Client: What is the target, and where is its site?

Consultant: It is a bacterial DUF3813 domain-containing protein, possibly just one domain. The site is mostly helical, mixing hydrophobic and charged side chains.

Client: The target sequence is: MGNQLFQQARESVAYASSVAGGAVQGDKHEAIMKAKNALSSAFVNSTDAERAQLREFQQTIESI

My starting antibody Fv is: VH: EVQLVESGGGLVQPGGSLRLSCAASGYTFSSYGLNWVRQAPGKGLEWVGMIIPANDITRYNQKFKDRFTISVDKSKNTLYLQMNSLRAEDTAVYYCARDIGLVLPDALDYWGQGTLVTVSS VL: DIQMTQSPSSLSASVGDRVTITCRASKTIYSDLAWYQQKPGKAPKLLIYSASKLQSGVPSRFSGSGSGTDFTLTISSLQPEDFATYYCQQYLSDPVTFGQGTKVEIK

Co-folded model of the target and the binder:
């Protein structure tokens, strides 16, 4: 359960970073909002180790 | 600029119900998780639970899950705590507090002034 | 539940003293630890998050260190306005839990 949502969060953050950096065409604001939703969804059932990683992904989203 | 204002506290009999409100302003309401934290008189802090307004995901301290419900009204930028089957040990100041992170549970950077709930015969 | 144990429960110190408060988690919380200051009749105020990051507007005499299970809040030169109760908090694992508090009194 948490593994699939964790992977979706990771992919969504990577996509938002790519859009923000100009490597991929997309709406930056929409990509960031999707990544935030994926992060919050993943957190609920993630292990403590995964939660620590999700927090790093959030820092990435906050920096772009 | 960021303000959280609790209301709805008061005196209630054991077994009763009470709904607390927390009006939020000065930031984009949907971007931050919101928490309820309580403090019994002369005691430490106890987390009640939280909600992420963007997607209505809630997390509860299991101690309260059967009696307390956390919700939001995004059109009013307001957080609620519905408390049912109240007991004397629920007597506390109830704070709402915002996560410092944008979405994930985190440290709590802004707190309201608190609202006192007293459960007594 | 992750238990957070603060030490000491209370202390008295003089203005200018270096004050150290410790917080121990019952299992690793990585760096998901915050420190709060609470004065009588007031809500807690965030001082430190992520174990060592200073919150905006907090004086630089406050610092945090540690990771895993052992954490420290240091006040490098105690000031009269630092009279308060201090709490640590873990926010990694549900339920979110706080230490029992450390009361700092100024002599």
């Amino acid at each position: 359960m948490g593994n699939q949502l964790f992977q979706q969060a990771r992919e969504s953050v990577a996509y938002a970073s790519s859009v923000a950096g100009g490597a991929v065409q997309g709406d930056k604001h929409e990509a960031i909002m999707k990544a935030k939703n994926a992060l919050s969804s993943a957190f609920v059932n993630s292990t403590d180790a995964e939660r620590a990683q999700l927090r790093e992904f959030q820092q990435t989203i906050e920096s772009i | 600029e960021v303000q959280l204002v609790e209301s709805g506290g008061g005196l209630v009999q054991p077994g009763g119900s009470l709904r607390l409100s927390c009006a939020a302003s000065g930031y984009t309401f949907s971007s931050y998780g919101l928490n309820w934290v309580r403090q019994a008189p002369g005691k430490g802090l106890e987390w009640v639970g939280m909600i992420i307004p963007a997607n209505d995901i809630t997390r509860y301290n299991q101690k309260f899950k059967d009696r307390f419900t956390i919700s939001v009204d995004k059109s009013k930028n307001t957080l609620y705590l519905q408390m049912n089957s109240l007991r004397a040990e629920d007597t506390a100041v109830y704070y709402c507090a915002r996560d410092i992170g944008l979405v994930l549970p985190d440290a709590l950077d802004y707190w309201g002034q608190g609202t006192l709930v007293t459960v007594s015969s | 539940d992750i238990q957070m144990t603060q030490s000491p429960s209370s202390l008295s110190a003089s203005v200018g003293d270096r004050v150290t408060i410790t917080c121990r988690a019952s299992k690793t919380i990585y760096s998901d630890l915050a420190w709060y200051q609470q004065k009588p009749g007031k809500a807690p105020k965030l001082l430190i998050y992520s174990a060592s990051k200073l919150q905006s507007g907090v004086p630089s005499r406050f610092s945090g260190s540690g990771s895993g299970t052992d954490f420290t809040l240091t006040i490098s030169s105690l000031q009269p306005e630092d009279f308060a109760t201090y709490y640590c908090q873990q926010y990694l694992s549900d339920p979110v839990t706080f230490g029992q508090g450390t009361k700092v009194e100024i002599k």

Consultant: HC and LC mark the binder's heavy and light chains, each numbered sequentially; unprefixed residues are the target's. All structures and outcomes here come from comparing computed models, not from measurement.

Client: LC D94, in CDR-L3, forms a salt bridge with R51. Does LC D94P make a better or worse binder?

Consultant: Neither; it is predicted to stay comparable, so aspartate stays. Proline packs on F43 and LC S93 gains a hydrogen bond to R51, perhaps offsetting the lost bridge and weaker HC packing on V44 and L39.

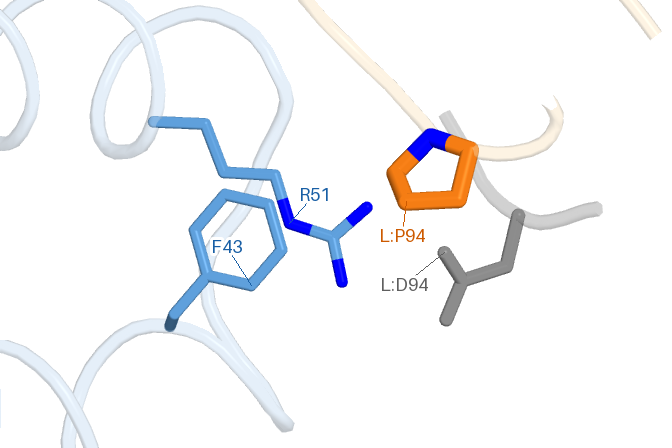
LC D94P near F43 and R51, with the old side chain gray, the new one orange and target residues blue. Only one of the repeated predictions is pictured each time, with dashes for its possible hydrogen bonds; the text goes by what most predictions agree on, which may be fewer bonds.

Client: LC Y30, in CDR-L1, rests against A49 and A52. Does LC Y30N increase or decrease binding?

Consultant: Predicted binding is essentially unchanged, and tyrosine remains. Asparagine only grazes A52, suggesting the ring's packing contributes little.

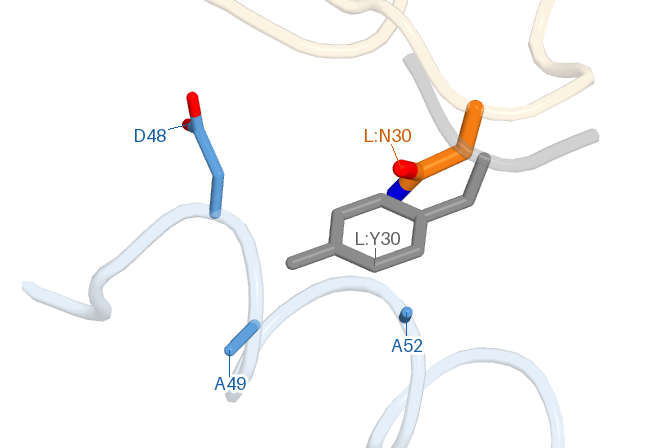
LC Y30N near D48, A49 and A52.

Client: Is LC D94N, at the salt bridge to R51, stronger or weaker than the best design so far?

Consultant: Weaker, by prediction, and no reliable pose emerges. Asparagine keeps aspartate's shape without its charge, and probably offers nothing to replace the bridge.

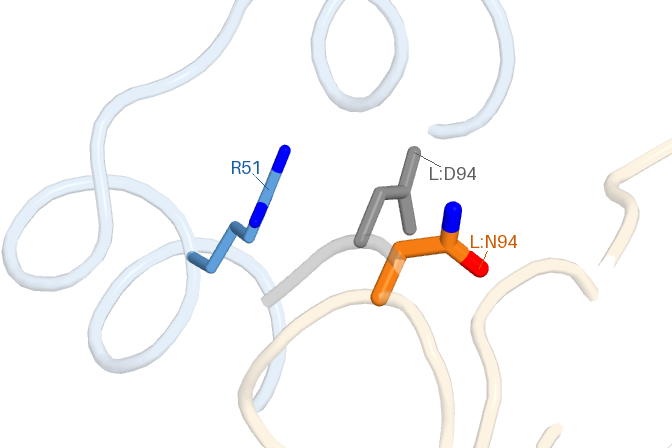
LC D94N near R51.

Client: Does replacing that same R51 partner through LC D94S give a better or worse binder?

Consultant: A worse one in the model, again with an uncertain pose. A small, neutral polar group seemingly supplies neither aspartate's charge nor proline's packing.

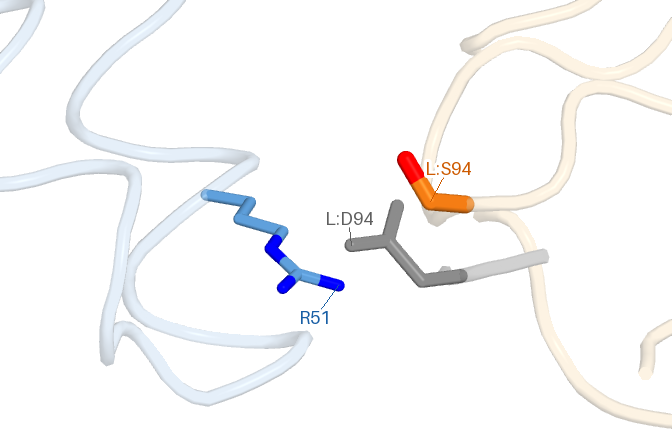
LC D94S near R51.

Client: HC R59, in CDR-H2, packs on F43 and sits near the likewise positive R51. How would you classify HC R59E?

Consultant: Predicted binding is about unchanged, so arginine stays. Glutamate forms a salt bridge with R51 but gives up the F43 packing, and the effects may cancel.

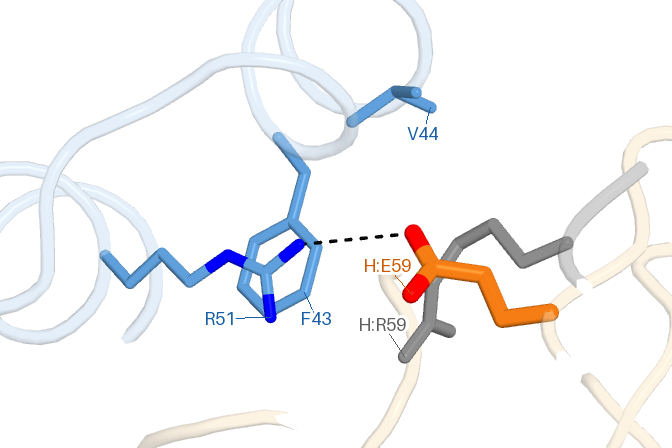
HC R59E near F43, V44 and R51.

Client: Is LC Y30K, replacing the ring on A49 and A52, stronger or weaker?

Consultant: Neither; it is modelled about on par and is not kept. Lysine packs on A52, and HC I57 picks up S40. This position appears tolerant.

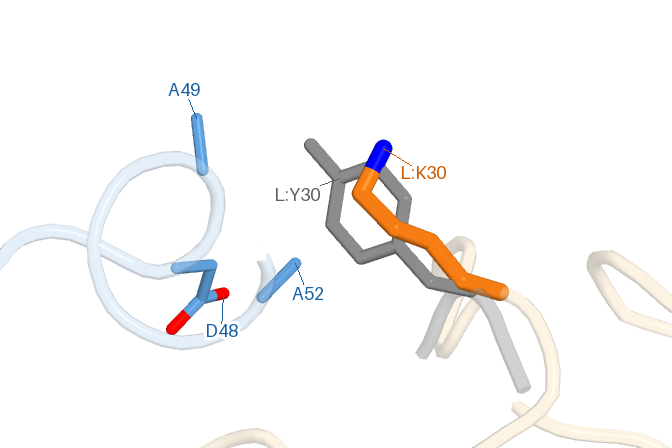
LC Y30K near D48, A49 and A52.

Client: HC D99, in CDR-H3, has no steady target contact. Is HC D99E better or worse?

Consultant: Better, as predicted, and it becomes the best design so far. Glutamate has no steady contact either, and HC I57 loses its packing on V44. The contacts do not explain the gain.

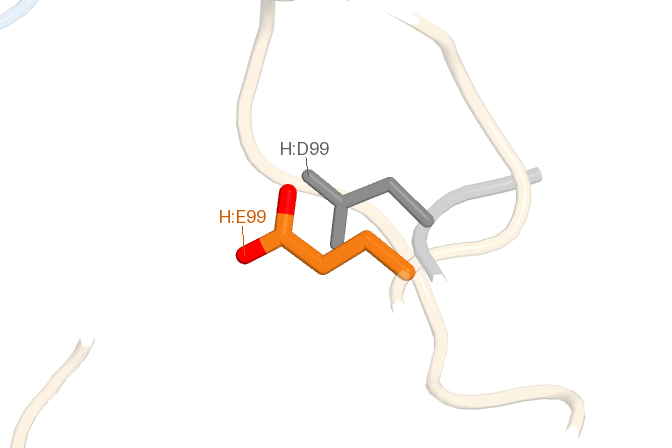
HC D99E, with no target residue close enough to draw.

Client: HC L104, in CDR-H3, lies against L39, F43, L54, R55 and Q58, and its backbone hydrogen-bonds to Q58. What does HC L104G do to binding?

Consultant: Predicted binding decreases sharply, with no dependable pose. Leucine probably anchors the loop by fitting this largely hydrophobic patch, which glycine would leave empty.

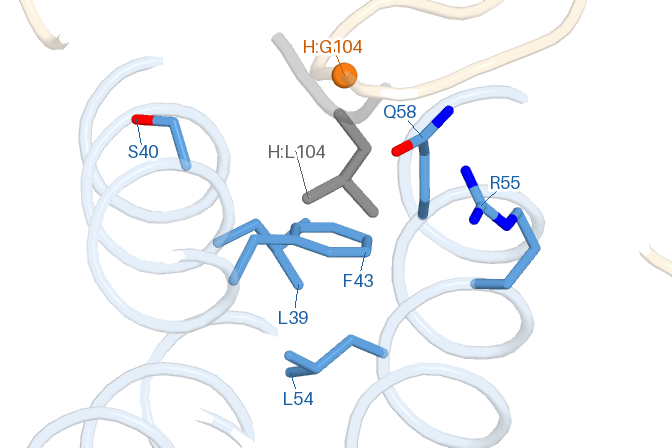
HC L104G near L39, S40, F43, L54, R55 and Q58.

Client: HC A107, also in CDR-H3, makes no consistent target contact. Is HC A107G stronger or weaker?

Consultant: Stronger in the prediction, and it is carried forward with HC D99E. Glycine makes no consistent contact either. Its backbone freedom might help the loop settle, but that is conjecture.

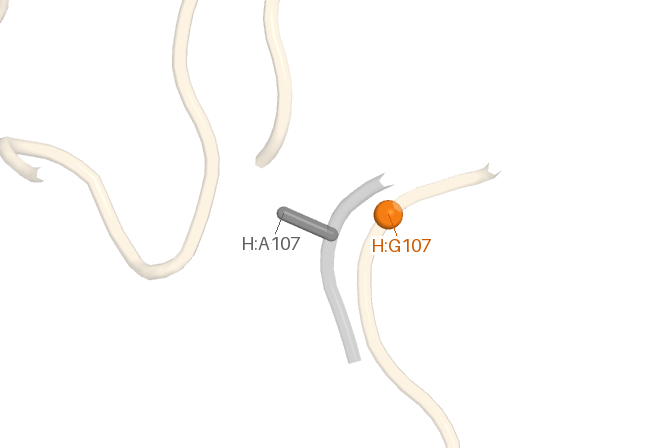
HC A107G, with no target residue close enough to draw.

Client: LC D32, in CDR-L1, forms a salt bridge with R55. Does LC D32W make a better or worse binder?

Consultant: A better predicted binder, so this substitution is kept too. Tryptophan packs on F43, R51, A52 and R55. HC P105 loses its backbone hydrogen bond to R55, while HC D106 regains the salt bridge it makes there in the starting design. The broad ring likely suits both the nonpolar surface and the arginines, leaving another acid to pair with R55.

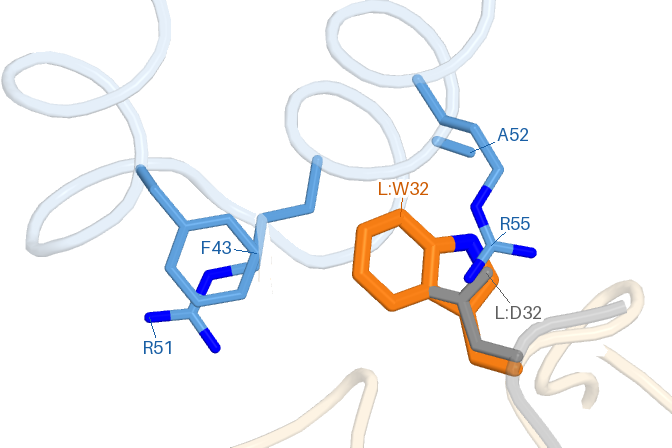
LC D32W near F43, R51, A52 and R55.

Client: LC D94 still pairs with R51. Is binding increased, decreased or unchanged by LC D94Y?

Consultant: Greatly decreased, in the model. Tyrosine packs on V44 and R51, but the pose shifts, HC R59 leaves F43, and HC L104 loses its hydrogen bond to Q58. Unlike compact proline, the ring may be too bulky to make up for the bridge.

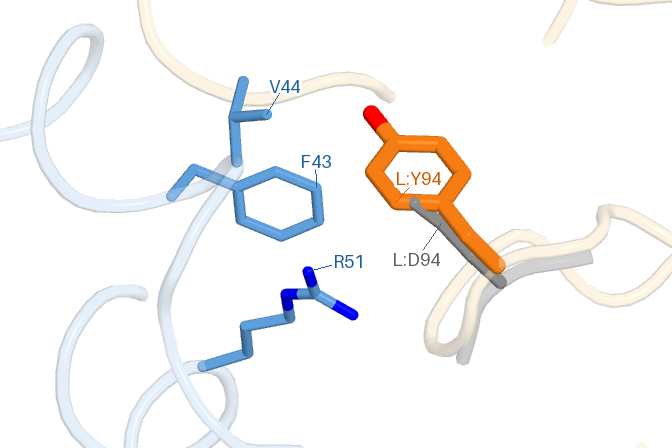
LC D94Y near F43, V44 and R51.

Client: HC L104 now packs on F43, L54, R55 and Q58. Is HC L104Y stronger or weaker than the best design so far?

Consultant: Far weaker by prediction, with no trustworthy pose. Taken with glycine, this suggests a snug fit that accepts neither an empty space nor a larger, more polar ring.

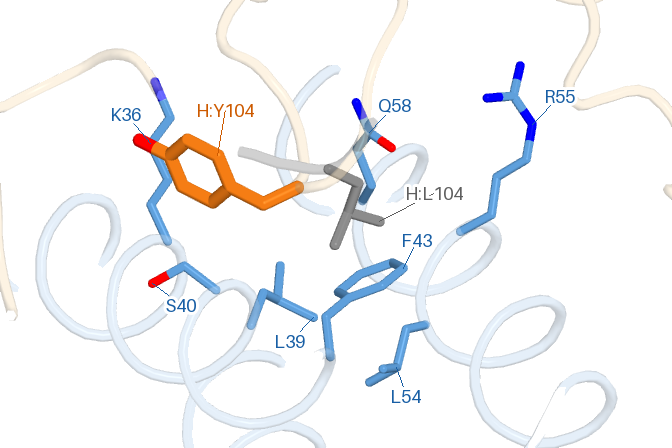
HC L104Y near K36, L39, S40, F43, L54, R55 and Q58.

Client: LC Y30 now rests on A52 alone. Is LC Y30W better or worse?

Consultant: Neither; the computed result is comparable, and tyrosine stays. Tryptophan reaches A49 as well as A52, but packing on these alanines seems to matter little.

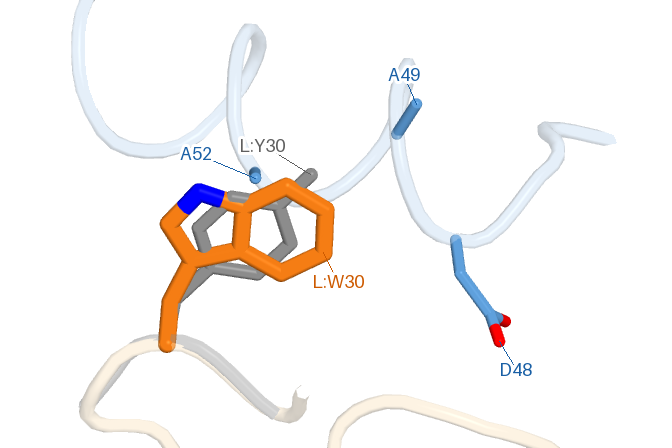
LC Y30W near D48, A49 and A52.

Client: LC W32 covers F43, R51, A52 and R55. How would you classify LC W32Y?

Consultant: Predicted binding is decreased, so tryptophan remains. Tyrosine loses A52 but keeps the other packing and hydrogen-bonds to the R51 backbone, while LC S50 gains a hydrogen bond to R55. Broad coverage apparently counts for more here than those bonds.

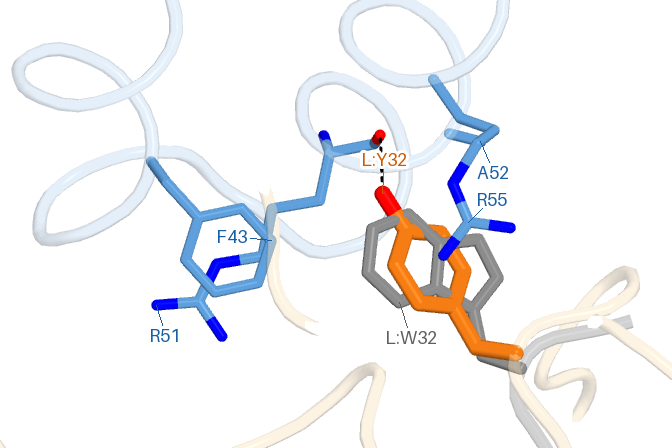
LC W32Y near F43, R51, A52 and R55.

Client: LC Y91, in CDR-L3, now only brushes F43 and R55. Is LC Y91G stronger or weaker?

Consultant: Much weaker, as modelled. Glycine just grazes F43. HC I52 and HC N55 gain contact with S40, and HC L102 with E62, but packing is lost between HC V103 and L39, HC L104 and R55, and LC W32 and A52. The tyrosine may support the surrounding loops.

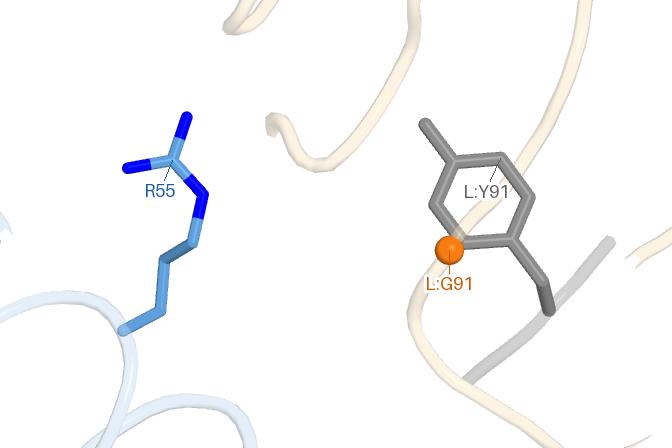
LC Y91G near R55.

Client: Which design is best overall?

Consultant: The one carrying HC D99E/A107G and LC D32W. It is predicted to bind far better than the start, with a confidently modelled interface.

Its sequence is: VH: EVQLVESGGGLVQPGGSLRLSCAASGYTFSSYGLNWVRQAPGKGLEWVGMIIPANDITRYNQKFKDRFTISVDKSKNTLYLQMNSLRAEDTAVYYCAREIGLVLPDGLDYWGQGTLVTVSS VL: DIQMTQSPSSLSASVGDRVTITCRASKTIYSWLAWYQQKPGKAPKLLIYSASKLQSGVPSRFSGSGSGTDFTLTISSLQPEDFATYYCQQYLSDPVTFGQGTKVEIK

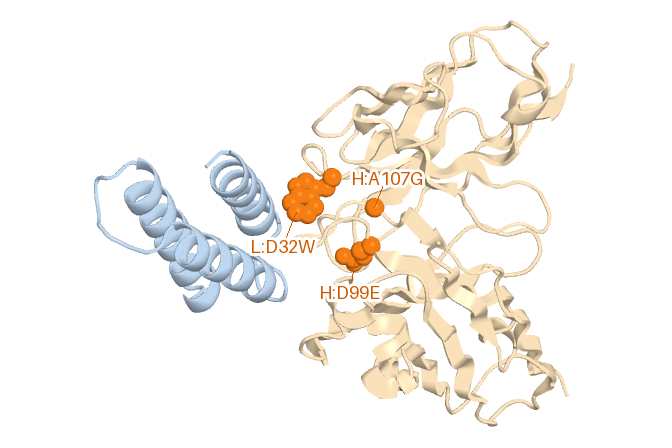
The final complex, with the target pale blue, the binder pale orange and side chains that differ from the start as orange spheres.

Client: What does this target want from a binder?

Consultant: The predictions favor nonpolar cover around F43, with acids for the neighboring arginines. That means leucine at HC 104 against F43, L54, R55 and Q58, and tryptophan at LC 32 across F43, R51, A52 and R55. Aspartate suits LC 94 opposite R51, with proline the only comparable alternative tried. HC D106 pairs with R55 and LC K27 with D48, though neither is varied.

They also favor tyrosine at LC 91, glutamate at HC 99 and glycine at HC 107, despite little or no direct contact. LC 30 tolerates varied side chains, and HC 59 takes arginine or glutamate. They argue against glycine or tyrosine at HC 104, glycine at LC 91, shrinking the ring at LC 32, and asparagine, serine or tyrosine at LC 94.